The target is a DUF2007 domain-containing protein from unclassified Bacteroidota: MEHNWTKVFTTTNPIEAEIILSMLHEHDIEAVEMNKRDSSYLAFGTVEVYCPAEKAITALHLINNNDLI

The starting binder is a nanobody: QVQLVESGGGLVQPGGSLRLSCAASGSIADMLAVGWYRQAPGEQRESVASMPRDGYKVYADSVKGRFTISRDNAKNTVALQMNSLKPEDTAVYYCHALADEDDEPVQYWGQGTQVTVSS

Modelled complex:
Amino acid sequence: MEHNWTKVFTTTNPIEAEIILSMLHEHDIEAVEMNKRDSSYLAFGTVEVYCPAEKAITALHLINNNDLI
Amino acid sequence: QVQLVESGGGLVQPGGSLRLSCAASGSIADMLAVGWYRQAPGEQRESVASMPRDGYKVYADSVKGRFTISRDNAKNTVALQMNSLKPEDTAVYYCHALADEDDEPVQYWGQGTQVTVSS
């Protein structure tokens, strides 16, 4: 009943986040990024990728087995 | 707080079309994603169409080629054009928005609008 969103990827490199996002979309997984760079003195901050919890296991498998990053 | 109000549901014959509209009380341009879910009696709510902020459109396999999601950021509206409707599309359709509130993803849901496809 609850449709939670969960974090499946974190990076300091926005290009990596875009690659992961595009890959998940290509596999029909709804995914969004949250940019937390403005809140970090590391300036460079983090970009996090979230997807619905029911897709998280599939998303993690895709992320862990990708050759693009 | 964001309120979502759906309209456009109703009874339609198989093969017919409906256009659902969702009015948001706040800016949808700032949402992480907007979309549509549906729930048929006895089933879990499922994603039908989603549009993350970057404008990419994600559809359920069962609706690809028949449904089109769109949004108008100036009017704070999200729409779902539903063509070639089938009895299997009968469900309550919910407008959905995902917001970034204090670095947490927060979901907003409309009240739902009934779509019934029947002879």
């Amino acid at each position: 009943m609850e449709h939670n969103w969960t974090k499946v990827f974190t990076t300091t490199n926005p290009i990596e986040a875009e690659i992961i996002l595009s890959m998940l979309h290509e596999h029909d997984i709804e995914a969004v990024e949250m940019n937390k760079r403005d809140s970090s003195y590391l300036a460079f901050g983090t970009v996090e990728v979230y997807c619905p919890a029911e897709k998280a296991i599939t998303a993690l498998h895709l992320i862990n087995n990708n050759d693009l990053i | 707080q964001v309120q979502l109000v759906e309209s456009g549901g109703g009874l339609v014959q198989p093969g017919g079309s409906l256009r659902l509209s969702c009015a948001a009380s706040g800016s949808i341009a700032d949402m992480l994603a907007v979309g549509w879910y549906r729930q048929a009696p006895g089933e879990q709510r499922e994603s039908v169409a989603s549009m993350p902020r970057d404008g990419y459109k994600v559809y359920a396999d069962s609706v690809k080629g028949r449904f089109t999601i769109s949004r108008d950021n100036a009017k704070n509206t999200v729409a779902l054009q539903m063509n070639s409707l089938k009895p299997e599309d009968t469900a309550v359709y919910y407008c959905h928005a995902l917001a970034d509130e204090d670095d947490e993803p927060v979901q907003y849901w409309g009240q739902g609008t009934q779509v019934t496809v029947s002879s």

The site spans the target's strand residues Trp5, Val32, Met34, Lys36 and Tyr50, helix residue His25, and loop residues including His3, Asp28 and Glu30. Nanobody numbering is sequential along the chain. All structures and binding changes here come from a prediction model's assessment of each variant, not from measurement. Each trial mutates the parent sequence, meaning the best design so far.

The first trial changes Leu98 to Asp in CDR3, where leucine rests against the target's Trp5 and Val32. The modelled interaction gets much weaker. No reliable pose emerges, but burying a charge against two hydrophobic side chains is probably costly.

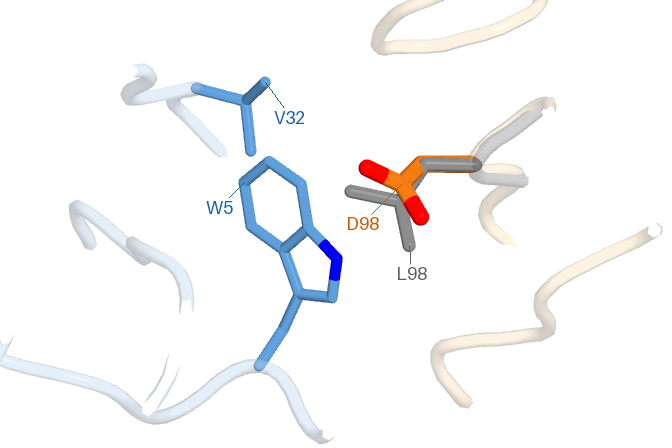
Leu98 to Asp overlaid on the earlier pose, with the old side chain gray, the new one orange, and target Trp5 and Val32 blue. In every panel, a dashed line is a polar contact in that particular model; the text follows the consensus of the predictions, so the two can differ.

Next come Pro52 to Ile, Tyr56 to Arg, Asp100 to Tyr and Glu104 to His. The first two positions touch the target's His25, while the third meets its Met34 and the fourth grazes it. Together they are predicted to impair binding severely. The model cannot place this variant with confidence, and no single mutation can be blamed.

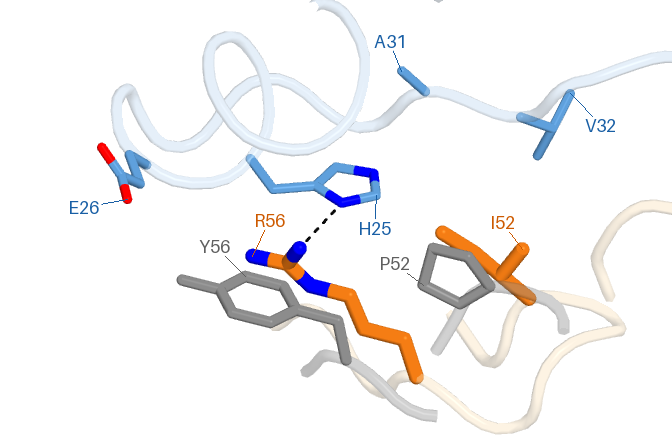
Tyr56 to Arg and Pro52 to Ile, with target His25, Glu26, Ala31 and Val32.

Another trial combines Ser50 to Arg, Tyr56 to Thr, Leu98 to Thr and Asp100 to Ser. Ser50 hydrogen-bonds to the target's Glu30, and the others cover its His25, Trp5, Val32 and Met34. By the model, this variant is far less likely to bind. Its pose is uncertain, though arginine may be too large for the serine's place and threonine may cover too little hydrophobic surface.

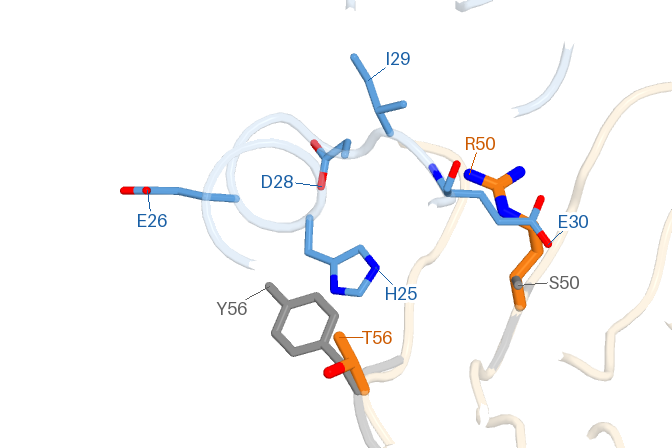
Ser50 to Arg and Tyr56 to Thr on the earlier pose, near target His25, Asp28 and Glu30.

Val58 to Leu lengthens a CDR2 side chain lying against the target's Asp28 and Glu30. The change is computed to be favorable and joins the parent sequence. Leucine keeps both contacts and also reaches the target's His25, so its extra carbon probably fills space between loop and helix.

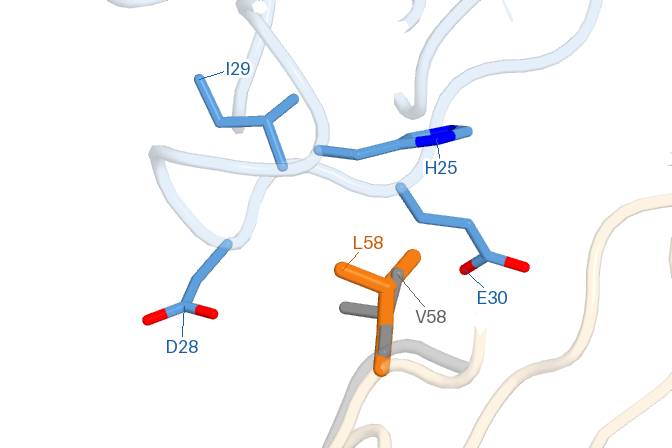
Val58 to Leu, with target His25, Asp28, Ile29 and Glu30.

Arg53 to Tyr, Asp54 to Asn, Glu104 to Asn and Pro105 to Trp are tried together. The first three positions touch the target lightly at most, whereas Pro105 nestles against its Trp5, Met34 and Tyr50. The set is expected to hurt badly. There is no dependable pose, but a tryptophan could plausibly crowd the space that proline occupies.

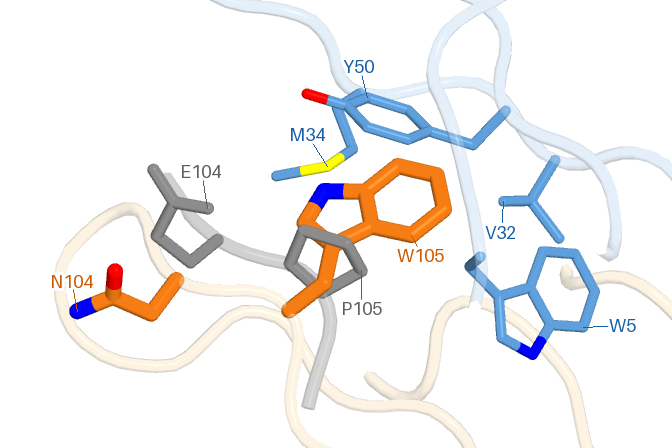
Pro105 to Trp and Glu104 to Asn on the earlier pose, near target Trp5, Met34 and Tyr50.

The following trial makes Asp54 to Gln, Leu98 to Met, Asp100 to Phe and Pro105 to Tyr. Asp54 brushes the target's Leu21 and His25, and the rest cover its strands around Trp5 and Met34. Predicted binding falls sharply. The complex is unresolved, although the bulkier CDR3 may simply no longer fit against the strands.

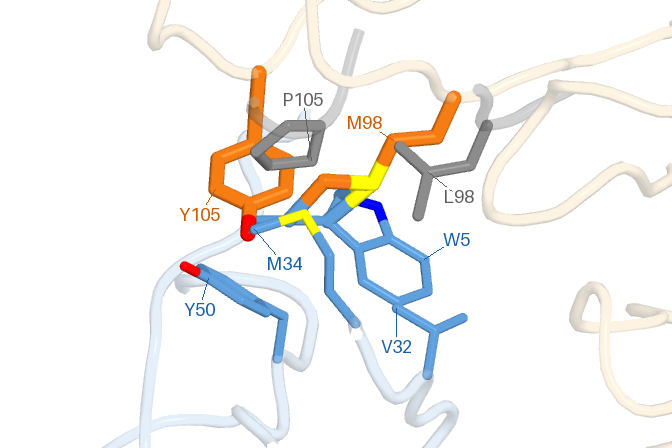
Pro105 to Tyr and Leu98 to Met, with target Trp5, Val32, Met34 and Tyr50.

Asp100 to Val removes a charge lying against the target's Met34. The modelled interaction is about as strong as before, so aspartate stays. Valine still meets that methionine, but binder Asp103 loses its packing against target Lys36, as does binder Pro105 against target Trp5, perhaps cancelling any hydrophobic gain.

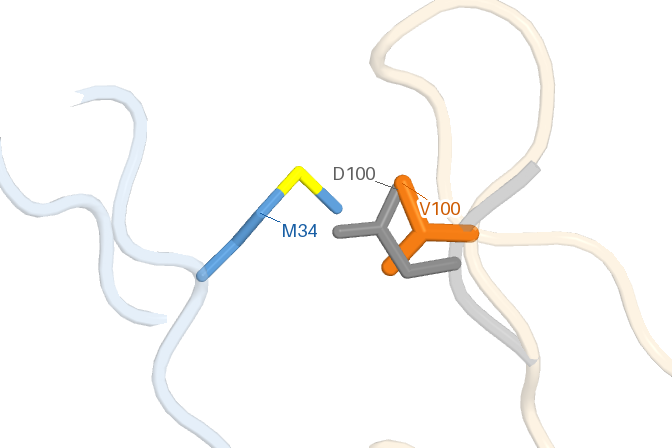
Asp100 to Val beside target Met34.

Leu32 to Ile, Ser50 to Lys, Leu58 to Pro and Gln107 to Glu span the interface. Leu32 touches the target's Val32 and Met34, Ser50 and Leu58 share its Glu30, and Gln107 hydrogen-bonds to its Trp5 and His3 backbone. The combination is computed to be highly unfavorable, with no trustworthy pose. Proline might distort the backbone, and glutamate lacks glutamine's hydrogen-bond donor, but neither effect is isolated.

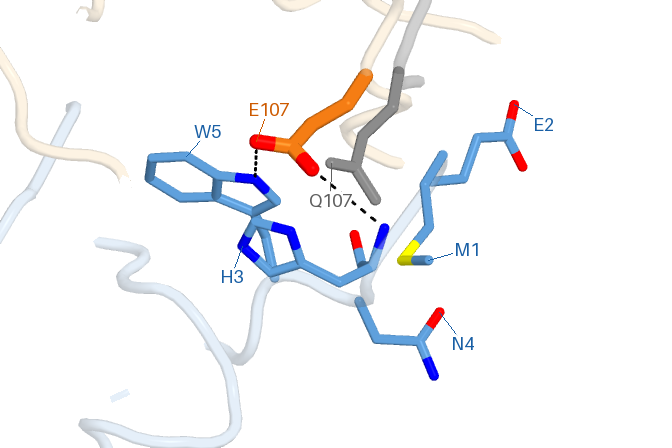
Gln107 to Glu, with target residues Met1 through Trp5.

Arg53 to Lys alters a CDR2 residue with no lasting target contact. Predicted binding hardly moves, and arginine is retained. Lysine finds no stable partner either and keeps the charge, which likely explains the tolerance.

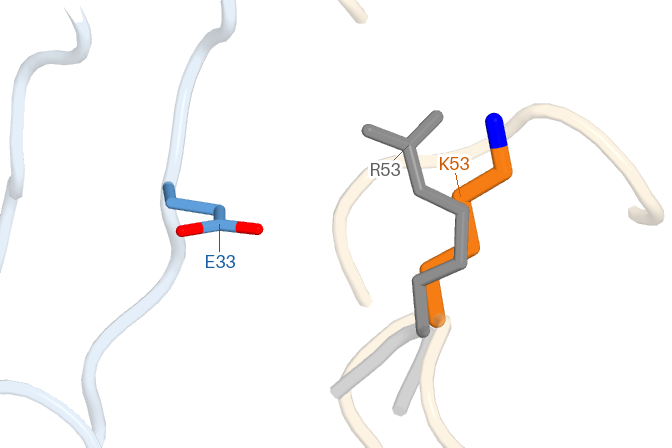
Arg53 to Lys, with target Glu33.

Leu58 to Ile shifts the branch point of the side chain touching the target's His25, Asp28 and Glu30. The model finds binding about equally likely, and leucine remains. Isoleucine reaches the same residues, suggesting that either shape fills this space.

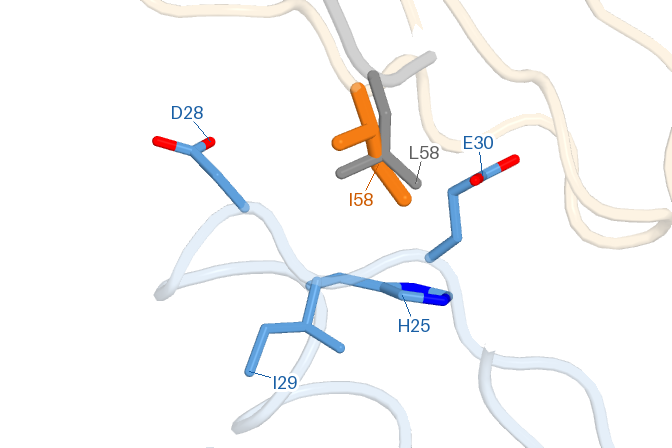
Leu58 to Ile, with target His25, Asp28, Ile29 and Glu30.

In CDR1, Ala33 to Ile enlarges a residue that only skims the target's Glu30 and Val32. This is predicted to improve binding and is carried forward. Isoleucine packs against both and against the target's Trp5, probably filling a gap. Nearby, binder Ser47 gains a hydrogen bond to target Glu30, while target Trp5 gains contact with binder His96 and loses it with Pro105.

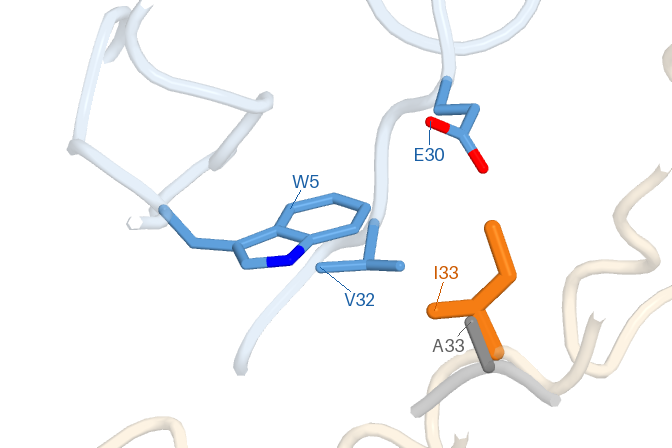
Ala33 to Ile, with target Trp5, Glu30 and Val32.

Asp54 to Asn neutralizes a residue in glancing contact with the target's His25. The computed effect is negligible, leaving the parent sequence as it is. Asparagine only brushes the target's Leu21 and His25, so charge seems to matter little at this edge.

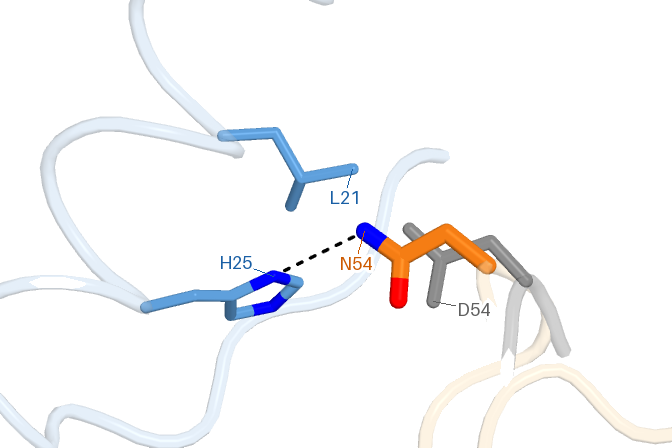
Asp54 to Asn, with target Leu21 and His25.

Tyr56 to Thr, now alone, removes an aromatic ring from beside the target's His25. It is expected neither to help nor to hurt, and is not adopted. Threonine maintains the contact, suggesting the ring is dispensable, although binder Leu58 slips off target Asp28.

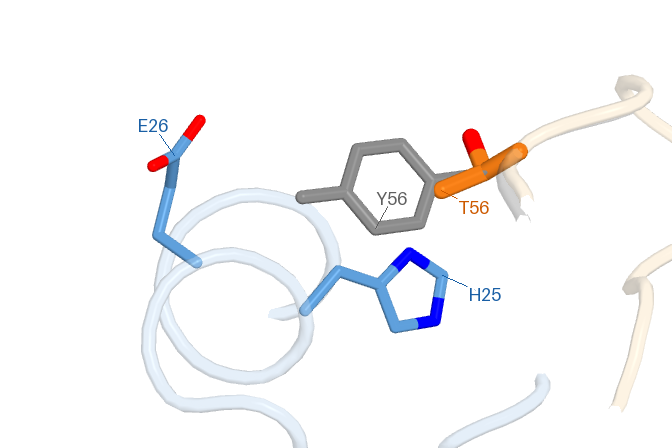
Tyr56 to Thr, with target His25 and Glu26.

Asp100 to Pro constrains CDR3 where it meets the target's Met34. Modelled binding stays level, and aspartate is again kept. Proline scarcely reaches the methionine, and binder Asp103 stops packing against target Lys36, so these contacts appear to contribute little.

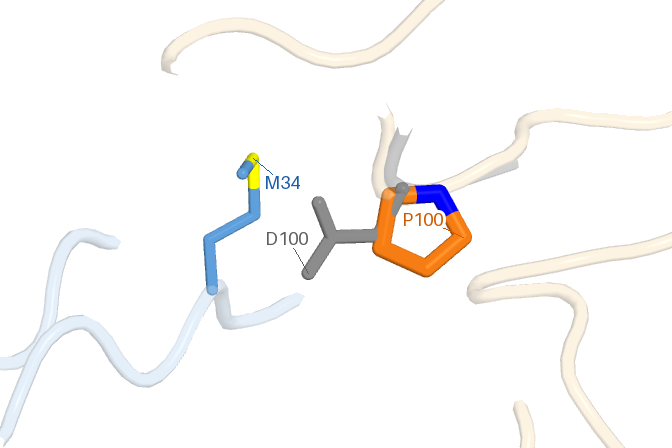
Asp100 to Pro beside target Met34.

Gln107 to Tyr replaces the amide that hydrogen-bonds to the target's Trp5 and His3 backbone. The modelled interaction becomes far weaker. Tyrosine still lies against both residues but makes neither bond, and binder His96 parts from target Trp5. New contacts from binder Arg45 and Trp109 to target Met1 apparently cannot replace the polar anchoring.

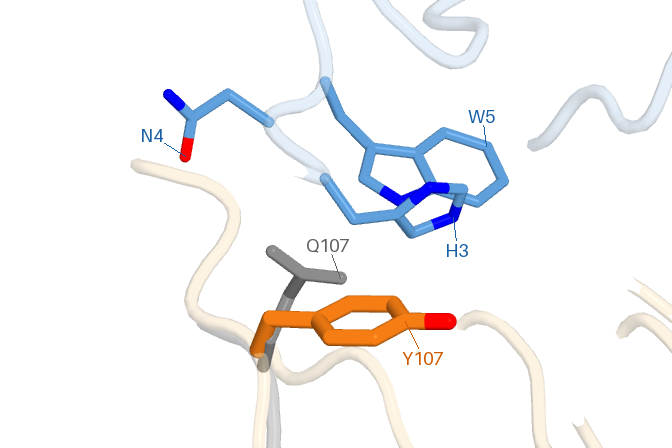
Gln107 to Tyr, with target His3, Asn4 and Trp5.

Pro52 to Gly, Asp54 to Gly, Leu98 to Ile and Asp103 to Gly arrive together. The first two sit by the target's His25, Leu98 on its Trp5 and Val32, and Asp103 on its Lys36. A large loss of binding is predicted. Gly52 and Gly54 make no steady contact, Ile98 loses target Val32, and Gly103 keeps only the backbone hydrogen bond. Lost packing and looser loops may outweigh new hydrogen bonds from binder Tyr56 to the target's His25 and Ala31 backbone.

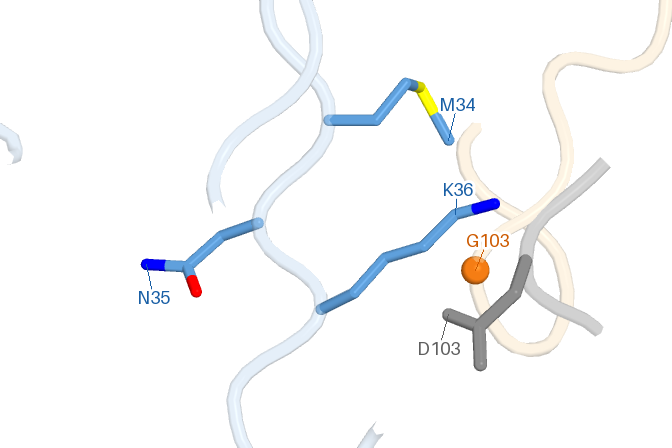
Asp103 to Gly, with target Met34, Asn35 and Lys36.

Pro105 to Lys changes a residue now resting on the target's Met34 and Tyr50. Binding becomes much less likely, by the model, and no pose is convincing. A flexible, charged chain is probably a poor substitute for a compact ring that both shapes CDR3 and covers nonpolar surface.

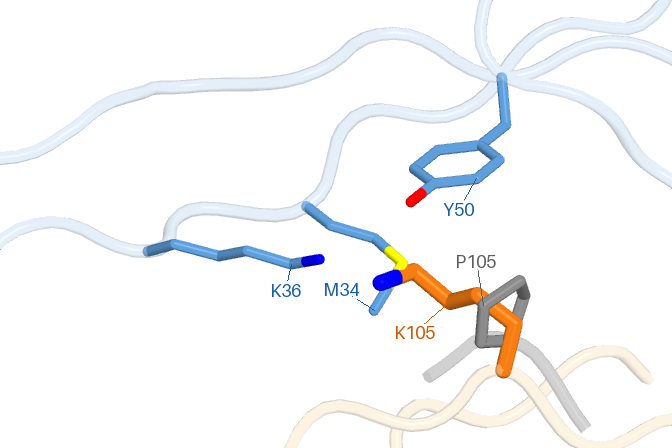
Pro105 to Lys on the earlier pose, near target Met34, Lys36 and Tyr50.

The next trial joins Ile28 to Val, Asp54 to Asn, Tyr56 to Thr and Gln107 to Asn. Ile28 has no regular target partner, Asp54 and Tyr56 border the target's His25, and Gln107 bonds to its His3 and Trp5. The modelled interaction gets stronger, and all four enter the parent sequence.

The shorter Asn107 keeps both hydrogen bonds but no longer packs against target Trp5. Binder Pro105 regains that tryptophan as His96 leaves it, while binder Arg45 meets target Met1 and Leu58 releases target Asp28. The mutations at 54 and 56 are neutral singly, which hints at the other two or a joint effect, but the contacts do not settle it.

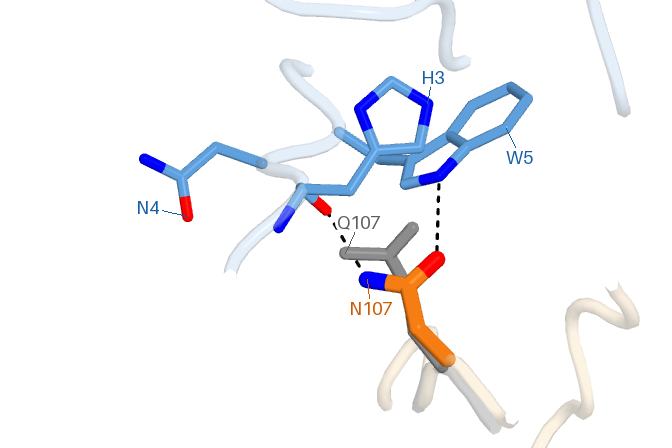
Gln107 to Asn, with target His3, Asn4 and Trp5.

Lys57 to Arg exchanges basic residues at a CDR2 position with no persistent target contact. Predicted binding is essentially unchanged, so lysine stays. Arginine does not engage the target either, presumably leaving the interface undisturbed.

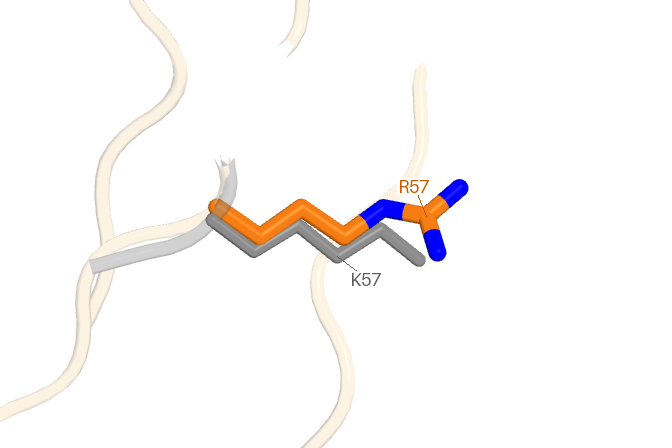
Lys57 to Arg, with no target residue near enough to show.

The best design carries Ile28 to Val, Ala33 to Ile, Asp54 to Asn, Tyr56 to Thr, Val58 to Leu and Gln107 to Asn. Its interface is confidently modelled, and it is predicted to bind far better than the starting nanobody.

Its sequence is: QVQLVESGGGLVQPGGSLRLSCAASGSVADMLIVGWYRQAPGEQRESVASMPRNGTKLYADSVKGRFTISRDNAKNTVALQMNSLKPEDTAVYYCHALADEDDEPVNYWGQGTQVTVSS

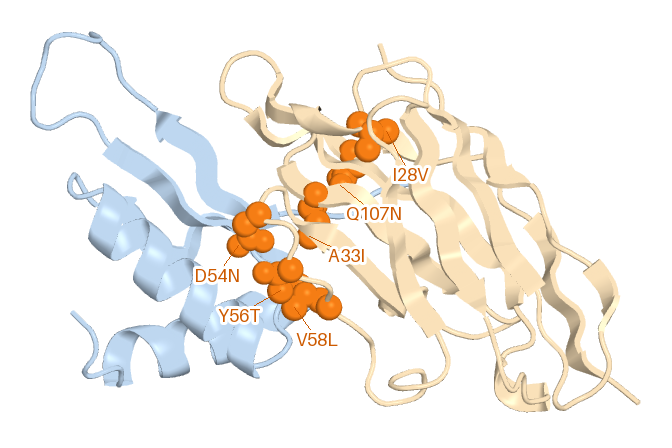
The final complex, with the target pale blue, the binder pale orange and the mutated side chains as orange spheres.

The predictions favor a binder that covers the target's Trp5, Val32, Met34 and Tyr50 with closely fitting nonpolar residues, here Leu32, Ile33, Leu98 and Pro105. Modest aliphatic growth helps where it reaches new surface, as with isoleucine at binder position 33 and leucine or isoleucine at 58, beside target His25.

Around this core, the favored design keeps its polar partners. An amide at binder position 107 bonds to the target's His3 backbone and Trp5, binder Tyr37, Ser47 and Ser50 bond to target Glu30, and binder Lys64 forms a salt bridge with target Asp28. Binder positions 53, 54, 56, 57 and 100 tolerate the single mutations tried, without predicted gain.

The model disfavors aspartate at binder position 98, lysine at 105 and tyrosine at 107. Aromatics at 105, long basic residues at 50 and multiple loop glycines also look risky, though that evidence comes only from combined mutations.